The target is the bacterial small ribosomal subunit protein uS8, which binds 16S ribosomal RNA.

Target sequence: MAVVDPIADMLTRIRNAHSALHAETKIPLSKIKESIAGILKDEGFIQDYSLAERDIIIKLKYVKGQRLIRGMRRISTPGRRVYVPAQEIPDVQNGLGICILSTSKGLLAGANAKADNVGGELLCEIW

Starting binder, a 65-residue minibinder: DEEDEEMTIEEKIDFLKYFLVYFKEKIKKYEGKDYNQLKKAKRGYERIKRLLKRYEEEKKKQQQQ

Predicted complex (target, then binder):
């Protein structure tokens, strides 16, 4: 069956692997998912990621036995797109989390999009 | 159905200390090498530093009760 929302699928796979305390999980490869993994690594939410032939291998991170990613929420979906200007980019979990936007400058963490004064499609929130 | 528990203030501080070290190491990694990544790392570091100060002050208020 074709995946209707590949980003939501990626988030679900990460959530499930973290809840099971797995060291890593596999995500079907795509350019947008690779970019999301890059942001997660850049922001320190995952240990690393690597590319296999058809998959992204996400290496999960734990601090004192607790999962580093506590939650994830899909905001903009194929059935209901959500766009925000730079001024309305949310502050996720009082600053403990991040959001990821698709902007004219590419995918950016919310803090970076706000600093560049660009809005875009609010893809998801991570905390 | 298990829900994630709200983090305690000590847990928030531990997570923020992890992120502070993480961004500090990124700054060292990208100094003189990748200006855009360095800017992002510095921005992250300063944000985490402010949050950590805020939660450490909150912890002190709770301990004084």
């Amino acid at each position: 069956m074709a995946v209707v929302d590949p980003i939501a699928d990626m988030l679900t796979r990460i959530r499930n692997a973290h809840s099971a305390l797995h060291a890593e999980t596999k995500i079907p490869l795509s350019k947008i998912k690779e970019s999301i993994a890059g942001i997660l690594k850049d922001e320190g939410f995952i240990q690393d990621y690597s590319l296999a032939e058809r998959d992204i291998i996400i290496k999960l991170k734990y601090v004192k036995g607790q999962r580093l990613i506590r939650g994830m929420r899909r905001i903009s979906t194929p059935g209901r797109r959500v766009y925000v200007p730079a001024q309305e980019i949310p502050d996720v979990q009082n600053g403990l989390g991040i959001c990821i936007l698709s902007t004219s400058k590419g995918l950016l963490a919310g803090a970076n999009a706000k600093a560049d004064n660009v809005g875009g499609e609010l893809l998801c929130e991570i905390w | 159905d298990e829900e994630d528990e709200e983090m305690t203030i000590e847990e928030k501080i531990d997570f923020l200390k992890y992120f502070l070290v993480y961004f500090k190491e990124k700054i060292k990694k990208y100094e003189g090498k990748d200006y855009n990544q360095l800017k992002k790392a510095k921005r992250g570091y300063e944000r985490i530093k402010r949050l950590l100060k805020r939660y450490e002050e909150e912890k002190k208020k709770q301990q004084q009760q």

The site on the target runs from a helix end (K41, D42, E43) across a largely nonpolar patch (G44, F45, V63, L68), bordered by basic K61, K64, R67 and R70. It extends to the N94–G97 loop and a helix carrying A111, N112 and A115.

The binder's first helix lays F15, Y18 and F19 on the nonpolar patch and Y22 against the helix end. Its second helix reaches target G95 and N112, and its N-terminal loop lies near target R67 and R70. All structures and binding effects here are computed, and none is measured. Each step mutates the incumbent, the best binder so far, and is compared with it.

## Step 1: Q37N+R43D

With Q37N+R43D, the binder's predicted hold on the target loosens. Binder R43 rests on target A111 and hydrogen-bonds to N112, while D43 makes no lasting contact, perhaps because it is too short. Binder N37 also loses a faint contact with target D42, so either mutation may contribute.

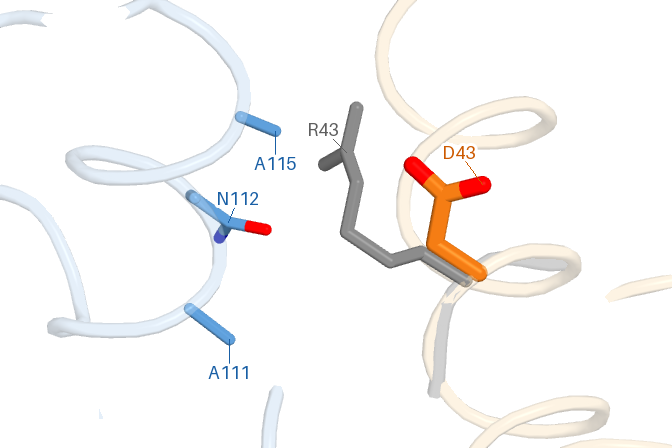
R43D, with the old side chain in gray, the new one in orange and target A111, N112 and A115 in blue. Each close-up shows one of several predicted models, with close polar atoms joined by dashes; the text goes by what most predictions agree on, which may be fewer bonds.

## Step 2: D4E+E5V+L16Y

D4E+E5V+L16Y is predicted to be a strongly affinity-reducing change. In the incumbent, D4 forms a salt bridge with target R67, E5 grazes target R70 and L16 sits on target L96. The variant cannot be placed reliably, so crowding by the larger tyrosine is only a guess.

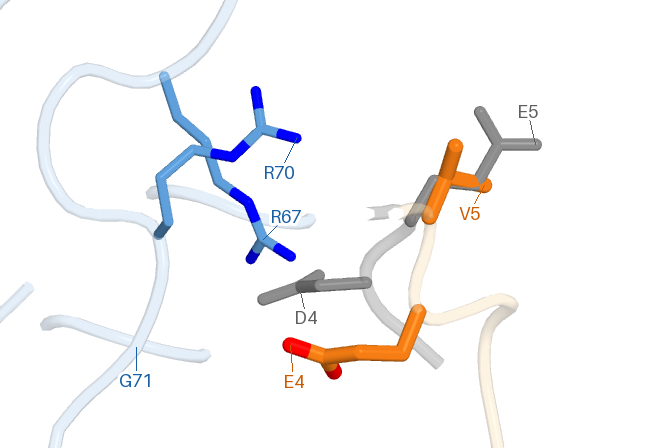
D4E+E5V near target R67, R70 and G71, with the variant laid onto the incumbent's pose.

## Step 3: Y18E+F19Y

Checked in silico, Y18E+F19Y looks like a major downgrade. Binder Y18 hydrogen-bonds to the target's G44 backbone and lies against K61, V63 and L68, while binder F19 covers target G44, F45 and L68. No dependable complex emerges, plausibly because a charge and a hydroxyl are costly to bury on this patch.

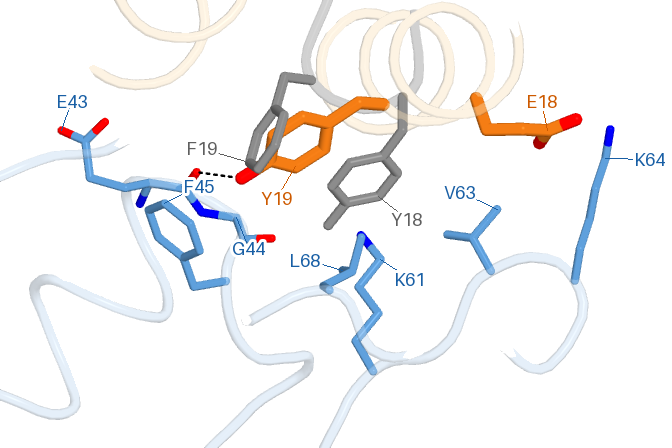
Y18E+F19Y beside target G44, F45, K61, V63 and L68.

## Step 4: D4Q+M7Q+Y22T

With D4Q+M7Q+Y22T, the modelled grip weakens. Binder Y22 hydrogen-bonds to the target's K41 backbone and lies across D42, E43 and G44, whereas threonine only brushes G44. Binder K26 also loses its bond to the target's D42 backbone. In the loop, Q4 trades target R67 for W127 and Q7 stays on target R70, so the cause is not isolated.

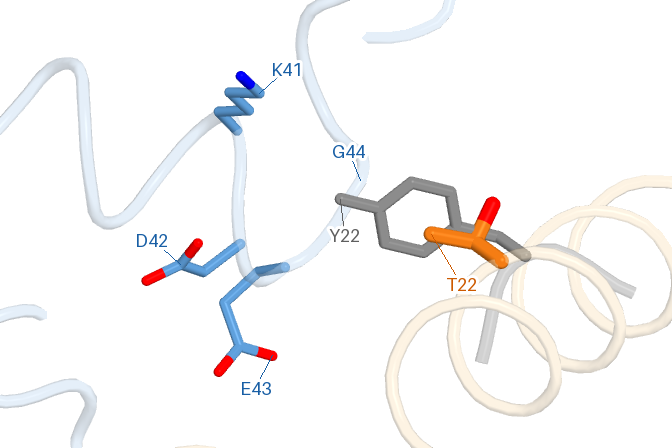
Y22T beside target K41, D42, E43 and G44.

## Step 5: Y22K+L51H

For the modelled complex, Y22K+L51H is an affinity-reducing change. Lysine might seem suited to acidic target D42 and E43, but binder K22 finds no stable partner. Binder H51 keeps the leucine's contact with target G95, which makes the lost tyrosine contacts the likelier cause.

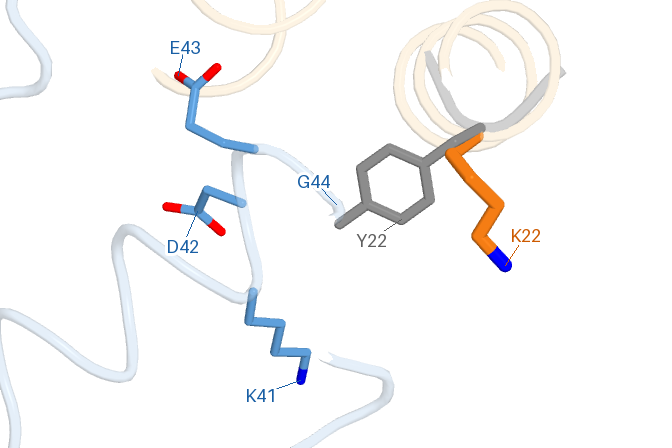
Y22K with target residues K41 through G44.

## Step 6: D4A+Y22R+R47Y

In silico, D4A+Y22R+R47Y looks like a steep downgrade. It replaces the side chains that form a salt bridge with target R67 and hydrogen bonds to the target backbone at K41 and G95. The variant's placement is uncertain, so the contacts cannot say which change matters most.

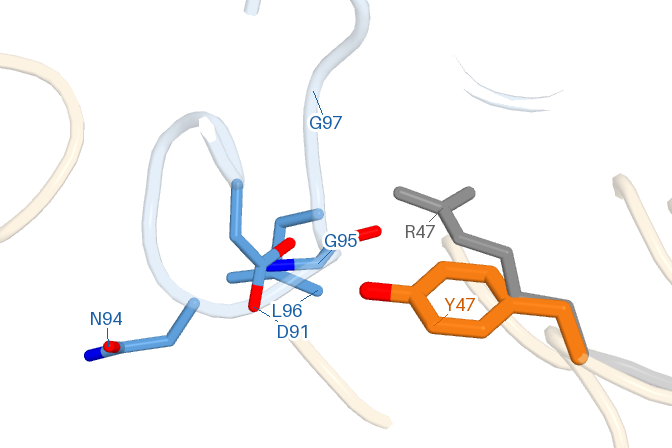
R47Y near target N94, G95 and L96, with the variant laid onto the incumbent's pose.

## Step 7: Q37Y+K40G+R43L

With Q37Y+K40G+R43L, the binder's hold is expected to loosen. Binder K40 and R43 both meet target N112 in the incumbent, and Q37 skims target D42. The new arrangement is unresolved, but leucine's side chain cannot hydrogen-bond, and glycine may destabilize the second helix.

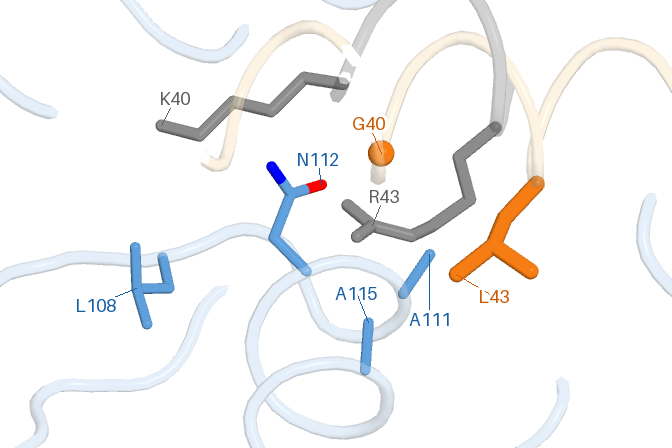
K40G+R43L beside target L108, A111, N112 and A115.

## Step 8: E11A+K12Y+Y18T

E11A+K12Y+Y18T is computed to reduce affinity sharply. Before the change, binder E11 grazes target Q66, K12 leans on target L96 and Y18 spans the nonpolar patch. Threonine is probably too short to cover that surface, though without a trustworthy complex this remains an inference.

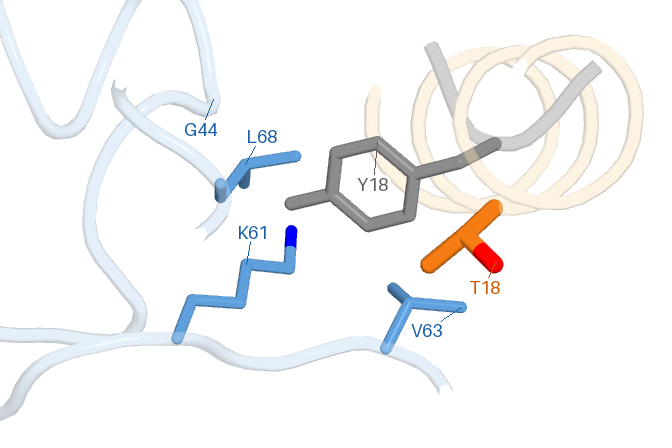
Y18T among target G44, K61, V63 and L68.

## Step 9: K12R+F19L+R43K

Checked computationally, K12R+F19L+R43K looks like a large downgrade, although each mutation is conservative. The original residues meet the target at L96, the F45 patch and N112, respectively, and the variant has no convincing placement. Shape may matter here beyond charge or hydrophobicity alone.

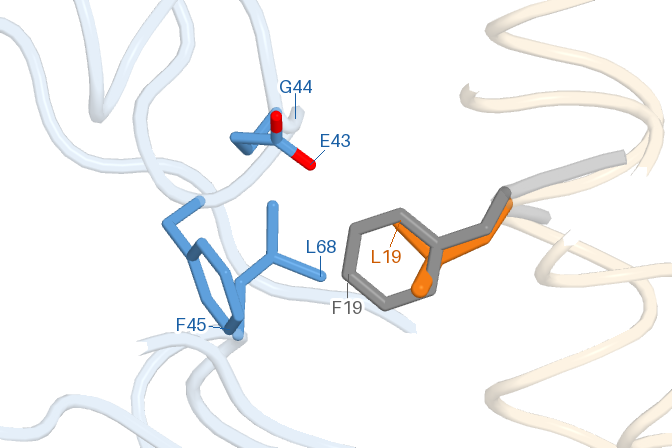
F19L beside target E43, G44, F45 and L68.

## Step 10: M7A+Y22N

With M7A+Y22N, the predicted hold is essentially unchanged, and the starting design remains the incumbent. Binder A7 keeps only faint contact with target R70, as does N22 with target K41 through G44. These thinner contacts do not explain the tie, but tyrosine appears replaceable at position 22.

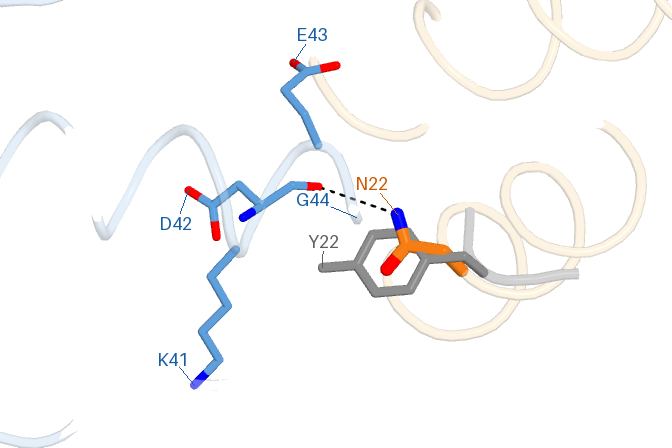
Y22N next to target K41, D42, E43 and G44.

## Step 11: E11R+R43T

E11R+R43T is predicted to be affinity-neutral and is not kept. Binder T43 stays on target A111 but lacks the hydrogen bond to N112. Binder R11 gains one to target Q66, and salt bridges appear from binder D1 and K39 to target R73 and D116, respectively. Gains and losses may cancel.

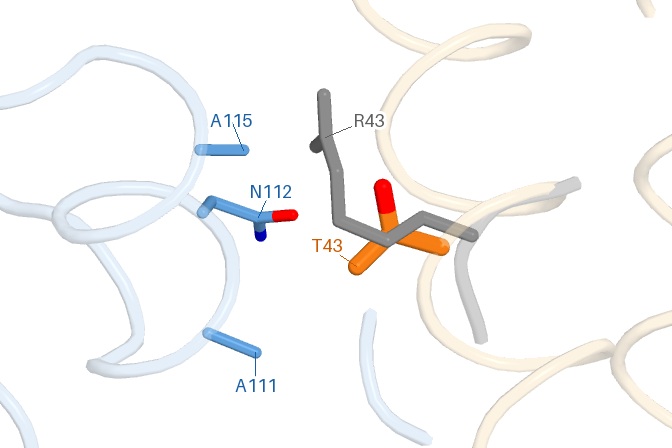
R43T beside target A111, N112 and A115.

## Step 12: D4E+E5T+Y22H

In silico, D4E+E5T+Y22H looks like a major upgrade, and it becomes the incumbent. Binder H22 hydrogen-bonds to the target backbone at D42 and G44 instead of K41, while still lying against E43 and G44. A compact ring with two nitrogens plausibly suits the backbone groups exposed at this helix end.

Binder T5 adds a backbone hydrogen bond to target R70, and E4 preserves the salt bridge with target R67. The mutations arrive together, so they share the credit.

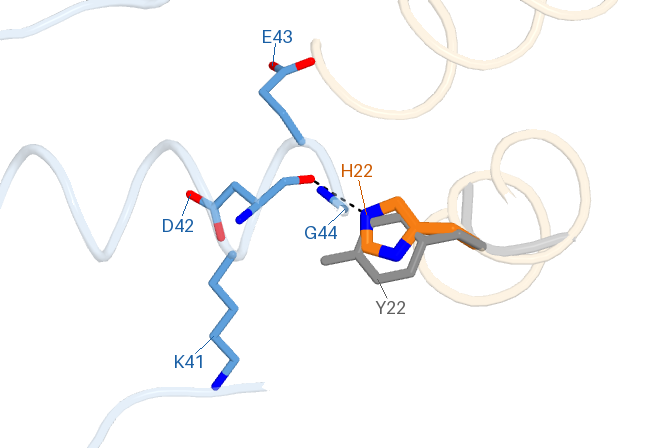
Y22H beside target K41, D42, E43 and G44.

## Step 13: E11L+Y18M+F19V

With E11L+Y18M+F19V, the modelled hold loosens greatly. Binder M18 still meets target K61, V63 and L68 but loses the hydrogen bond to G44. Binder V19 leaves target G44, F45 and L68 and merely skims E43. Although binder L11 settles against target Q66, that apparently cannot offset the missing rings.

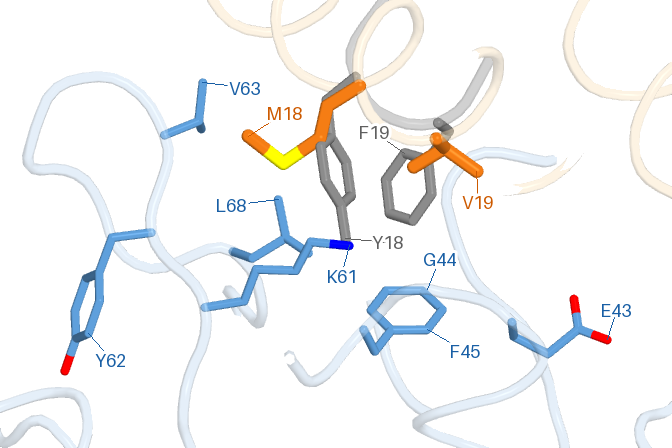
Y18M+F19V among target G44, F45, K61, V63 and L68.

## Step 14: T5W+R43Y+L51F

For the computed complex, T5W+R43Y+L51F is strongly affinity-reducing. Binder W5 spreads over target R70, Q93, L96 and W127, Y43 rests on target A111 and A115, and F51 shifts from target L96 toward D91 and N94. The hydrogen bonds to target R70 and N112 disappear, suggesting that added bulk does not make up for a poorer polar fit.

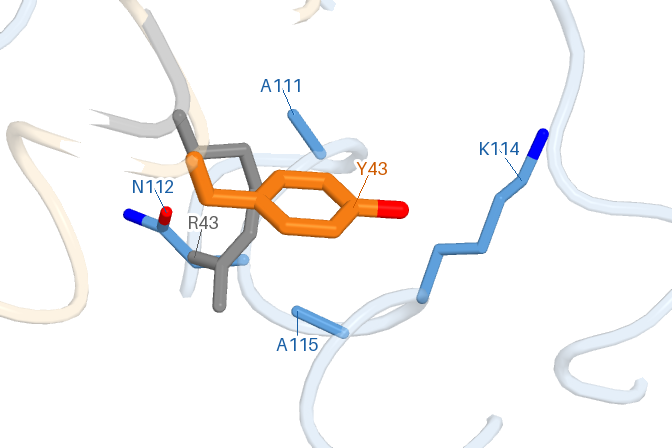
R43Y near target A111, N112, K114 and A115.

## Step 15: E11Q+I48Y

Checked in silico, E11Q+I48Y looks like an upgrade, and both mutations are carried forward. Binder I48 has no lasting target contact, whereas Y48 just reaches target F45, G95 and L96. Binder Q11 grazes target Q66 as before, and R43 leaves target A111. Tyrosine may fill a gap at the edge of the patch, but such light contacts explain little.

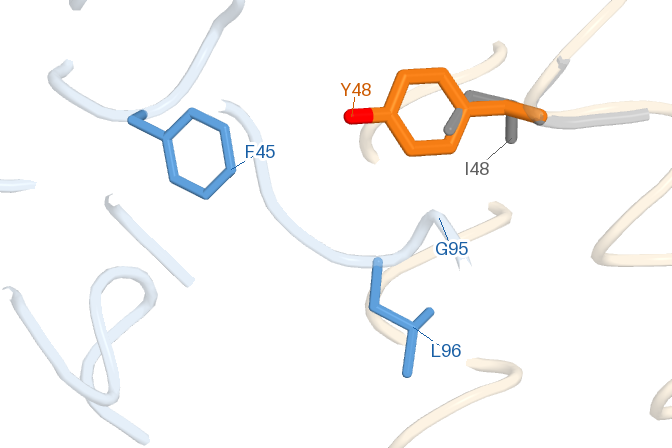
I48Y beside target F45, G95 and L96.

## Step 16: E4D+Y48L

With E4D+Y48L, the predicted grip weakens sharply. Binder E4, by now only lightly touching target R67 and R70, gives way to an aspartate that brushes target W127. Binder L48 retains only a faint contact with target G95. Reach may matter at either position, though the contact changes are small for so large a loss.

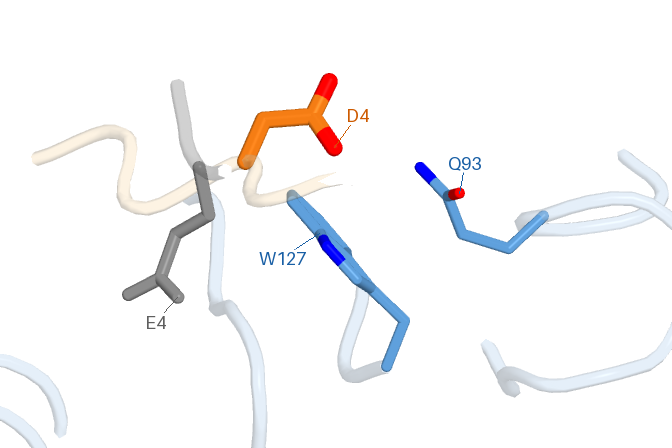
E4D near target Q93 and W127, with the old binder laid onto the new pose.

## Step 17: E3D+I9T+L38F

E3D+I9T+L38F is an affinity-neutral change in the prediction and is not adopted. None of these binder positions engages the target steadily before or after, which fits the result. Binder K26 regains a hydrogen bond to the target's D42 backbone without evident benefit.

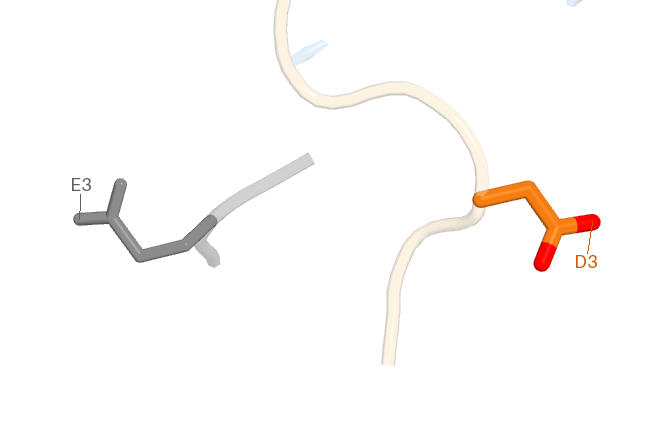
E3D, with the old binder laid onto the new pose and no target residue close enough to draw.

## The resulting design

The best design is the incumbent from step 15, carrying D4E+E5T+E11Q+Y22H+I48Y. It is predicted to bind far better than the start, and its interface is modelled with confidence.

Final sequence: DEEETEMTIEQKIDFLKYFLVHFKEKIKKYEGKDYNQLKKAKRGYERYKRLLKRYEEEKKKQQQQ

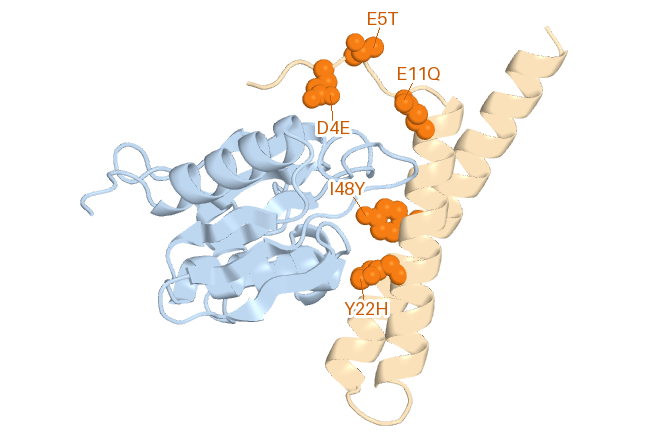
The whole final complex, with the target in pale blue, the binder in pale orange and side chains that differ from the start as orange spheres.

## What this target wants

The predictions favor an aromatic core on the binder's first helix: F15, Y18 and F19 around target L68, with Y18 hydrogen-bonded to the target's G44 backbone. Every variant that alters Y18 or F19 fares far worse, though always with more than one mutation. Beside this core, binder D14 and K26 form salt bridges with target K64 and D42, and binder K12 and L16 cover target L96. Binder D14, F15 and K26 are never mutated, so their case rests on contacts alone.

At binder position 22, the favored combination has a histidine that bonds to the target backbone, accompanied by E4 and T5 in the loop. Asparagine appears tolerated there, while variants with threonine, lysine or arginine lose ground. The predictions also favor Q11 together with Y48, whose ring reaches toward target F45 and L96. Binder R43 supplies a long hydrogen-bond donor for target N112, although a variant with threonine there ties.

The changes to avoid, on these predictions, are shrinking the core rings or making them more polar, placing a positive charge at position 22 merely because acidic target residues are near, and adding bulk at the rim at the expense of hydrogen bonds.